Biochemist: How does a binder hold a surface where aromatic and aliphatic side chains lie among carboxylates? It has to cover the greasy groups without leaving the charges stranded away from water. That is the problem at this site on the polymerase beta nucleotidyltransferase domain-containing protein from Moorella.

The target sequence is: MEPIDFMAMRRMVMAEDQLLASQRQAEAQARARAVAKWLKEKYGVDEVYLFGSLAWGGFNSHSDIDMLIRGFKDKEHYWQMQVQAENIAGPFELNLLCEEEAPESLRRKVAEKGVKLA

The starting design, a helical minibinder of 78 residues, is: SNAELAALAKLPPGSPELKRRIRKILPRIQEYVRGLKEEWVNTVAIGSPDAPANIARLEAEMNEPTRIIKQLREALLQ

Structural biologist: None of these binders has been made or assayed, so every structure and outcome we discuss is a prediction.

Biochemist: Take the binder with phenylalanine in place of Lys37 and leucine in place of Glu74. How does it compare with the start?

Structural biologist: It comes out far behind in the prediction. Lys37 lies against the target's Trp79 and pairs with its Glu86, while Glu74 touches its Pro103. The candidate has no reliable pose, and although losing the salt bridge may matter, neither mutation can be blamed alone.

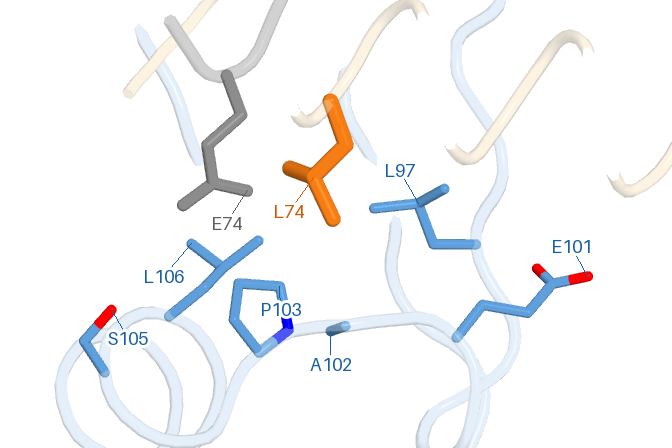
Leucine in place of Glu74 near the target's Leu97, Pro103 and Leu106, with the old side chain gray, the new one orange and target residues blue. The close-ups each come from a single predicted structure, whose polar contacts are dashed; some don't hold up in repeat predictions, and the text doesn't count them.

Biochemist: What about tyrosine in place of Thr66, with serine in place of Lys70?

Structural biologist: Computed binding goes down, so we keep the start. Thr66 rests on the target's Trp79, and Lys70 reaches its Tyr78, Leu97 and Glu101. Serine is probably too short for that job and tyrosine may crowd the interface, but the new pose is uncertain.

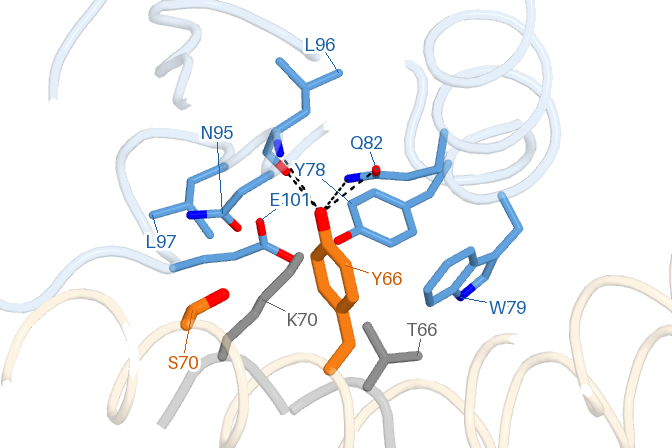
Tyrosine in place of Thr66 and serine in place of Lys70, near the target's Tyr78, Trp79 and Glu101.

Biochemist: And arginine in place of Gln30, on the binder's second helix?

Structural biologist: That is a predicted gain, and it becomes the running best. Glutamine has no lasting contact, whereas arginine forms a salt bridge with the target's Asp64. Its length and positive charge plausibly suit that acidic loop residue.

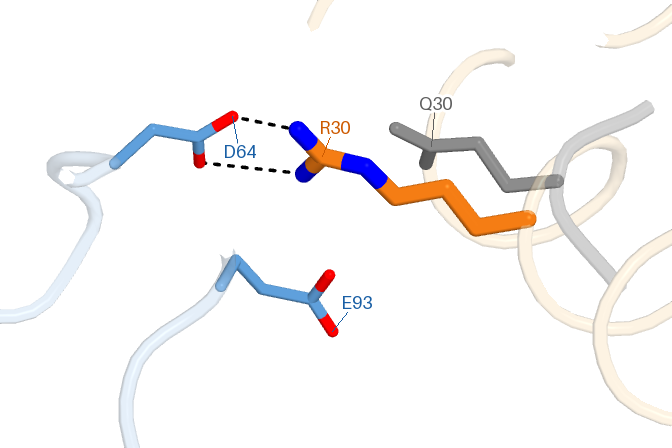
Arginine in place of Gln30, with the target's Asp64 and Glu93.

Biochemist: From there, lysine in place of Arg30 and leucine in place of Lys37?

Structural biologist: This candidate is far less likely to bind, by the model, and cannot be placed with confidence. The old residues pair with the target's Asp64 and Glu86, respectively. Lysine keeps a charge and leucine does not, which makes position 37 the suspect without isolating it.

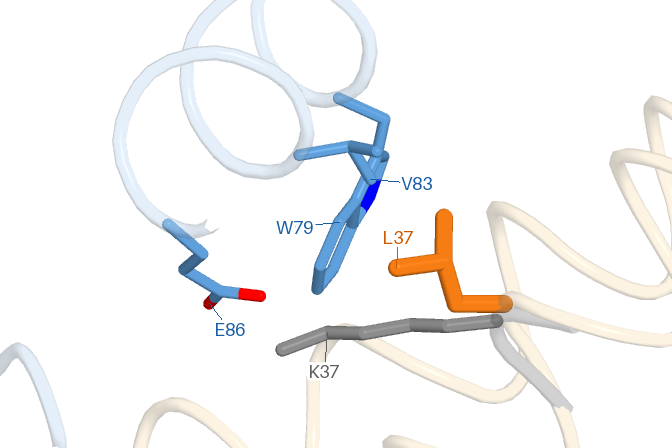
Leucine in place of Lys37, overlaid on the earlier pose beside the target's Trp79, Val83 and Glu86.

Biochemist: What does valine in place of Leu77 do, on the third helix?

Structural biologist: Computed binding stays about level, and leucine remains. Both side chains touch the target's Phe51, and valine also meets its Trp56, with no evident benefit.

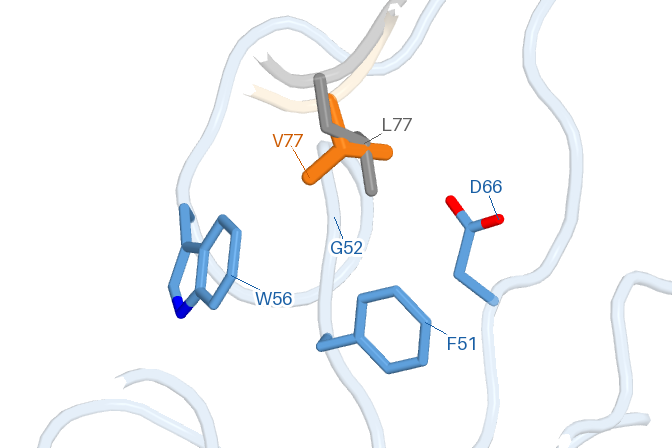
Valine in place of Leu77, by the target's Phe51 and Trp56.

Biochemist: Suppose we have glutamine in place of Trp40 and phenylalanine in place of Lys70.

Structural biologist: The predicted loss is large, with no trustworthy pose. Trp40 covers the target's Trp79, Gln80 and Val83, while Lys70 bonds to its Tyr78, Glu101 and Leu96 backbone. A broad ring and a charged hydrogen bond donor vanish together, and either could matter.

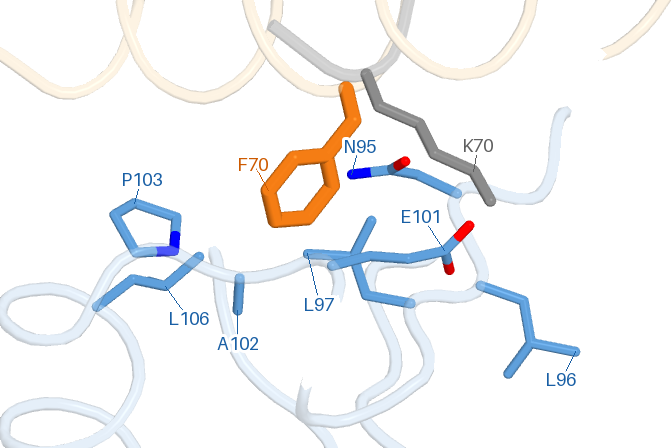
Phenylalanine in place of Lys70, overlaid on the earlier pose near the target's Leu96, Leu97 and Glu101.

Biochemist: How about isoleucine in place of Glu74?

Structural biologist: It comes out ahead in the prediction and is carried forward. Glutamate touches only the target's Pro103, but isoleucine fits against its Leu97 and Leu106 too. That nonpolar patch presumably prefers hydrocarbon to a carboxylate, which is costly to pull out of water.

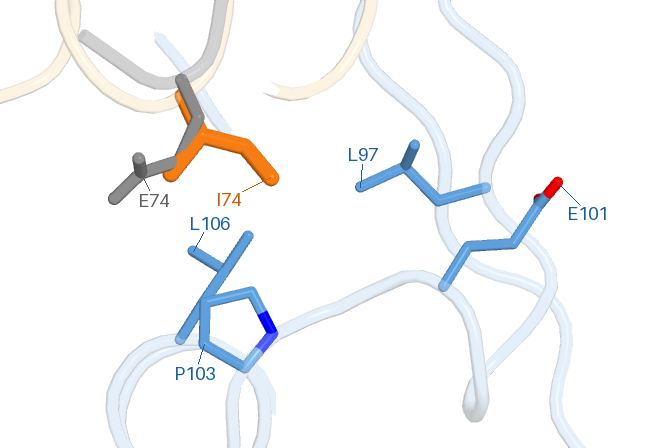
Isoleucine in place of Glu74, among the target's Leu97, Pro103 and Leu106.

Biochemist: Next door, lysine in place of Arg73?

Structural biologist: The prediction hardly moves, so arginine stays. It pairs with the target's Asp64 and Asp66 and leans on its Asn95. Lysine loses the bridge to Asp66 and keeps the rest, which apparently suffices.

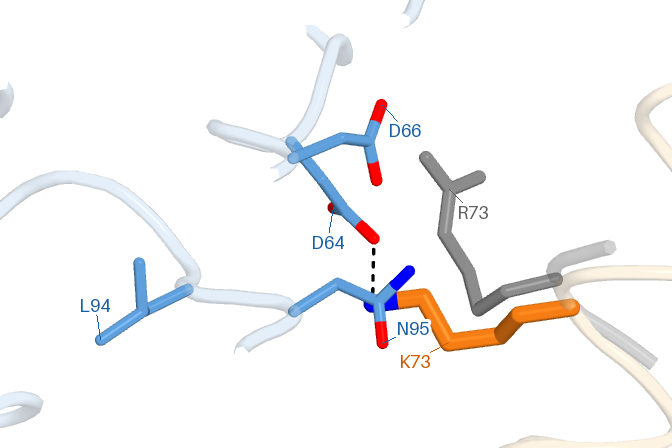
Lysine in place of Arg73, with the target's Asp64, Asp66 and Asn95.

Biochemist: And tyrosine in place of Asn63, together with asparagine in place of Arg73?

Structural biologist: It is a predicted tie, and neither is kept. Position 63 trades a hydrogen bond to the target's Trp79 for a glancing touch. Position 73 loses its salt bridges but hydrogen bonds to the target's Asn95, and the binder's Lys37 gains contact with the target's Val83. These changes may offset each other.

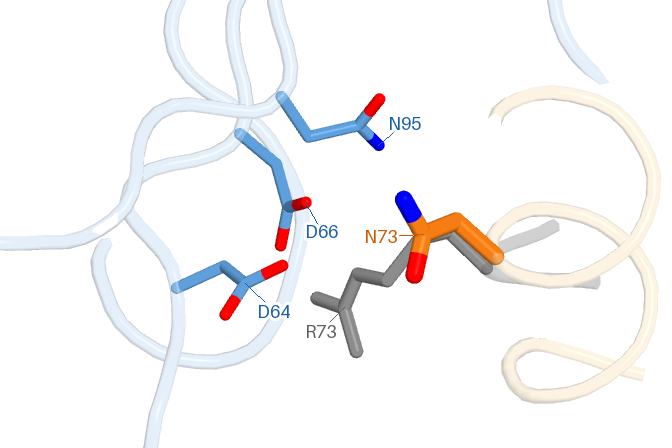
Asparagine in place of Arg73, near the target's Asp64, Asp66 and Asn95.

Biochemist: What happens with asparagine in place of Thr66 and lysine in place of Arg73?

Structural biologist: Computed binding goes up, and both enter the running best. Asn66 keeps threonine's contact with the target's Trp79 and adds a hydrogen bond to its Tyr78, while Lys73 pairs with the same aspartates as arginine. Since the lysine alone is neutral, asparagine probably supplies the gain, though the two could cooperate.

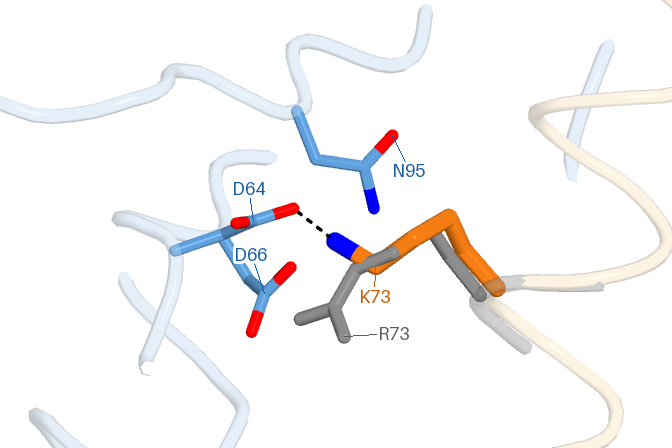
Lysine in place of Arg73, beside the target's Asp64, Asp66 and Asn95.

Biochemist: Does isoleucine in place of Leu77 change anything?

Structural biologist: Very little, by the model, and leucine stays. Either isomer sits against the target's Phe51, which seems indifferent to where the side chain branches.

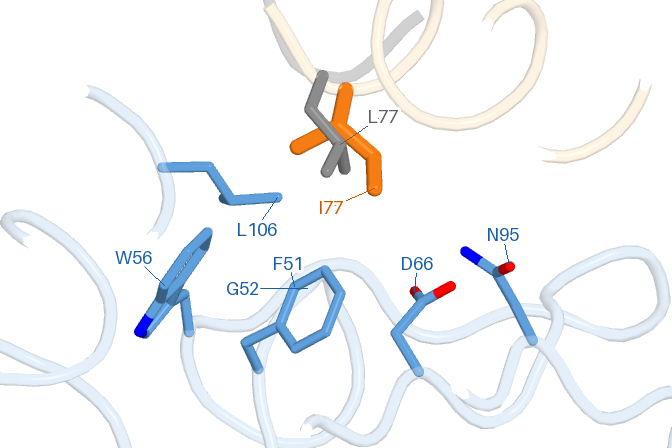
Isoleucine in place of Leu77, near the target's Phe51, Gly52 and Trp56.

Biochemist: Phenylalanine in place of Asn66?

Structural biologist: It draws level in the prediction and is not adopted. The ring lies against the target's Tyr78, Trp79 and Gln82, but asparagine's hydrogen bond goes, as does the one from the binder's Lys70 to the target's Leu96 backbone. Wider packing may repay the lost polar contacts.

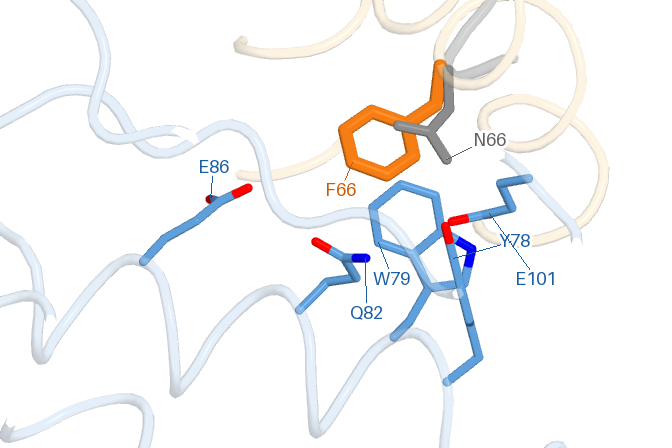
Phenylalanine in place of Asn66, with the target's Tyr78, Trp79 and Gln82.

Biochemist: Earlier on the third helix, what of arginine in place of Glu59?

Structural biologist: Computed binding falls sharply. Both residues rest on the target's Trp79, and the binder's Lys73 even gains packing against the target's Asp64, so the contacts do not explain the drop.

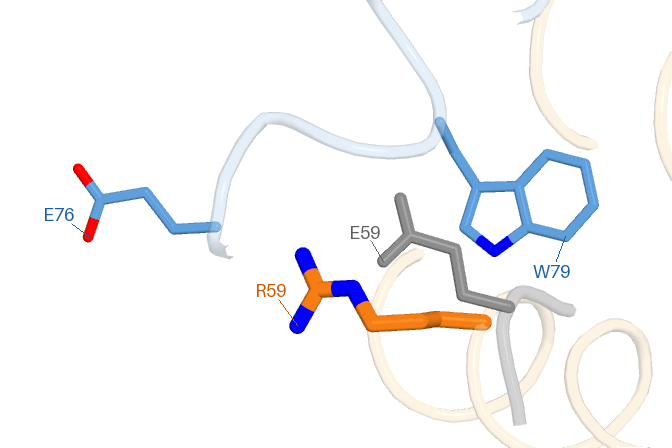
Arginine in place of Glu59, by the target's Glu76 and Trp79.

Biochemist: And leucine in place of Glu59?

Structural biologist: That also lands far behind in the prediction. Glutamate's contact with the target's Trp79 gives way to an unsettled pose. Leucine is uncharged, so an added positive charge cannot account for both results.

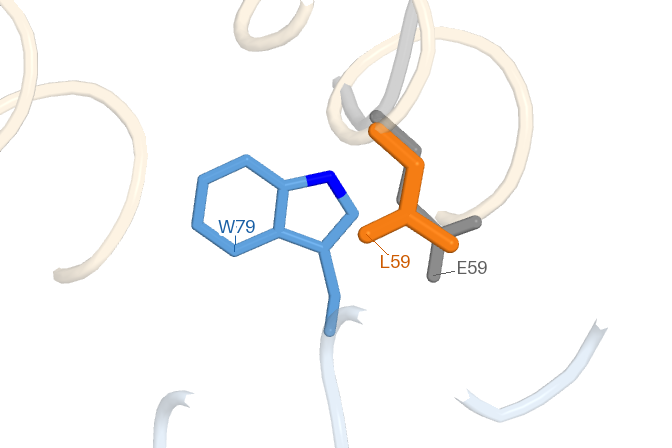
Leucine in place of Glu59, overlaid on the earlier pose beside the target's Trp79.

Biochemist: Consider asparagine in place of Gly14 and glutamate in place of Arg30.

Structural biologist: Predicted binding is essentially unchanged, and the running best stands. Position 14, in a binder loop, has no stable target contact either way. Glutamate gives up the bridge to the target's Asp64, which suggests that bridge is dispensable in this background, despite arginine's earlier gain.

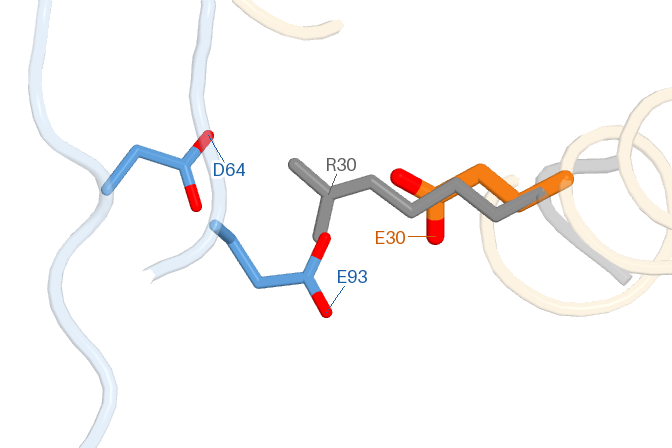
Glutamate in place of Arg30, with the target's Asp64 and Glu93.

Biochemist: How does valine in place of Lys70 fare?

Structural biologist: The candidate is less likely to bind, by the model. Valine still touches the target's Leu97 but cannot bond to its Tyr78, Leu96 backbone or Glu101. The binder's Ile74 also loses Leu97, while its Arg34 gains a bridge to the target's Glu93. Lysine's long chain and charged tip seem hard to replace.

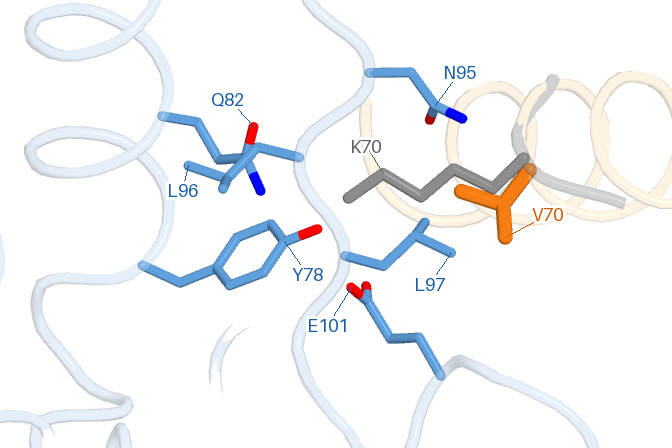
Valine in place of Lys70, near the target's Tyr78, Leu96, Leu97 and Glu101.

Biochemist: What about asparagine in place of Arg30?

Structural biologist: The model sees no real difference, so arginine is retained. Asparagine merely grazes the target's Glu93 and makes no bridge to its Asp64, again implying that the interface can now do without that pairing.

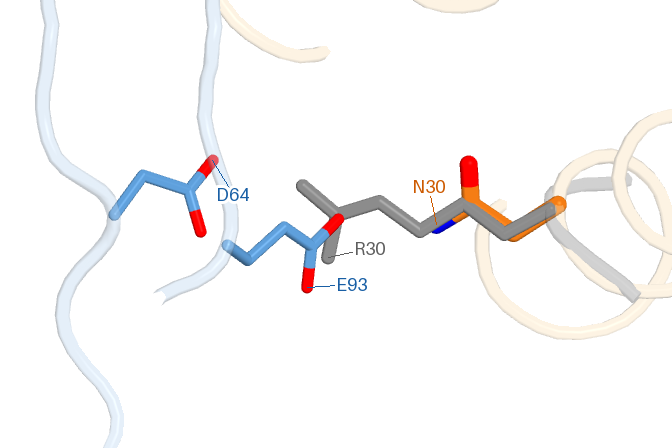
Asparagine in place of Arg30, near the target's Asp64 and Glu93.

Biochemist: Leucine in place of Lys73?

Structural biologist: Computed binding holds steady, and lysine stays. Leucine loses the bridges to the target's Asp64 and Asp66 but still lies on its Asn95, which gains a hydrogen bond from the binder's Arg30. Charge looks optional here.

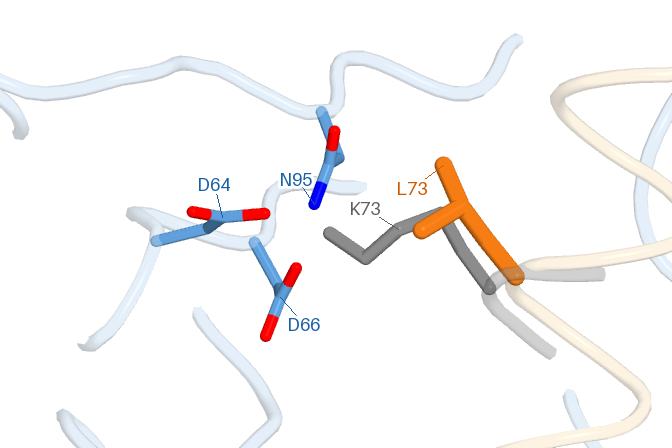
Leucine in place of Lys73, with the target's Asp64, Asp66 and Asn95.

Biochemist: And phenylalanine in place of Glu59?

Structural biologist: It brings a large predicted loss. The ring keeps contact with the target's Trp79 and adds its Gln80, while the binder's Lys37 loses packing against the target's Glu86. With three different replacements all far behind, glutamate may help organize the binder's own side chains, though the contacts do not establish that.

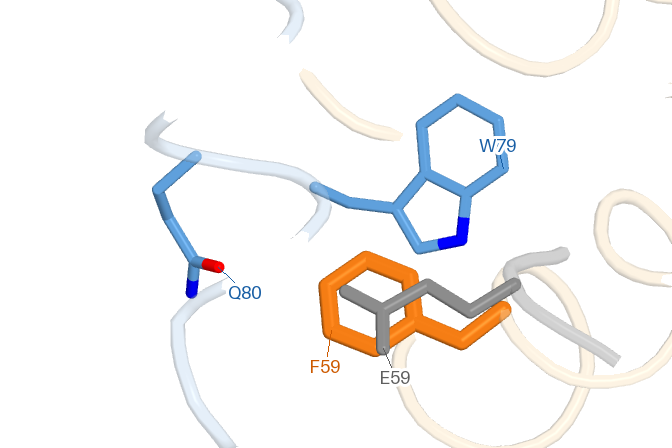
Phenylalanine in place of Glu59, beside the target's Trp79 and Gln80.

Biochemist: Which design is best overall?

Structural biologist: The one carrying Arg30, Asn66, Lys73 and Ile74. It comes out far ahead of the start in the prediction, with a confidently modelled interface.

Its sequence is: SNAELAALAKLPPGSPELKRRIRKILPRIREYVRGLKEEWVNTVAIGSPDAPANIARLEAEMNEPNRIIKQLKIALLQ

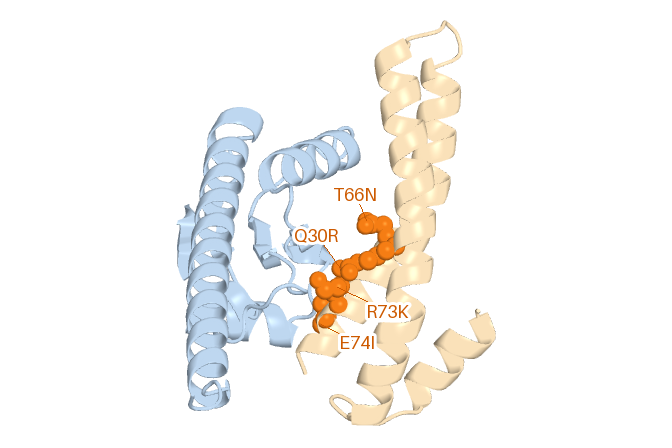
The whole final complex, with the target pale blue, the binder pale orange and side chains that differ from the start as orange spheres.

Biochemist: So what does this target want from a binder?

Structural biologist: The predictions favor surrounding the target's Trp79 with the binder's Lys37, Trp40, Glu59, Met62, Asn63 and Asn66, the last also bonding to the target's Tyr78. They favor lysine at 70 for the target's Tyr78, Leu96 backbone and Glu101, and nonpolar isoleucine at 74 for its Leu97, Pro103 and Leu106.

There is more freedom elsewhere on the binder. Position 66 also accepts phenylalanine, 77 takes leucine, valine or isoleucine, and 30 and 73 can each give up their positive charge once the rest is in place. The predictions argue against replacing Glu59 or trading Lys70 for a short nonpolar residue. They also favor keeping the charge of Lys37 and the ring of Trp40, although that evidence comes only from paired mutations.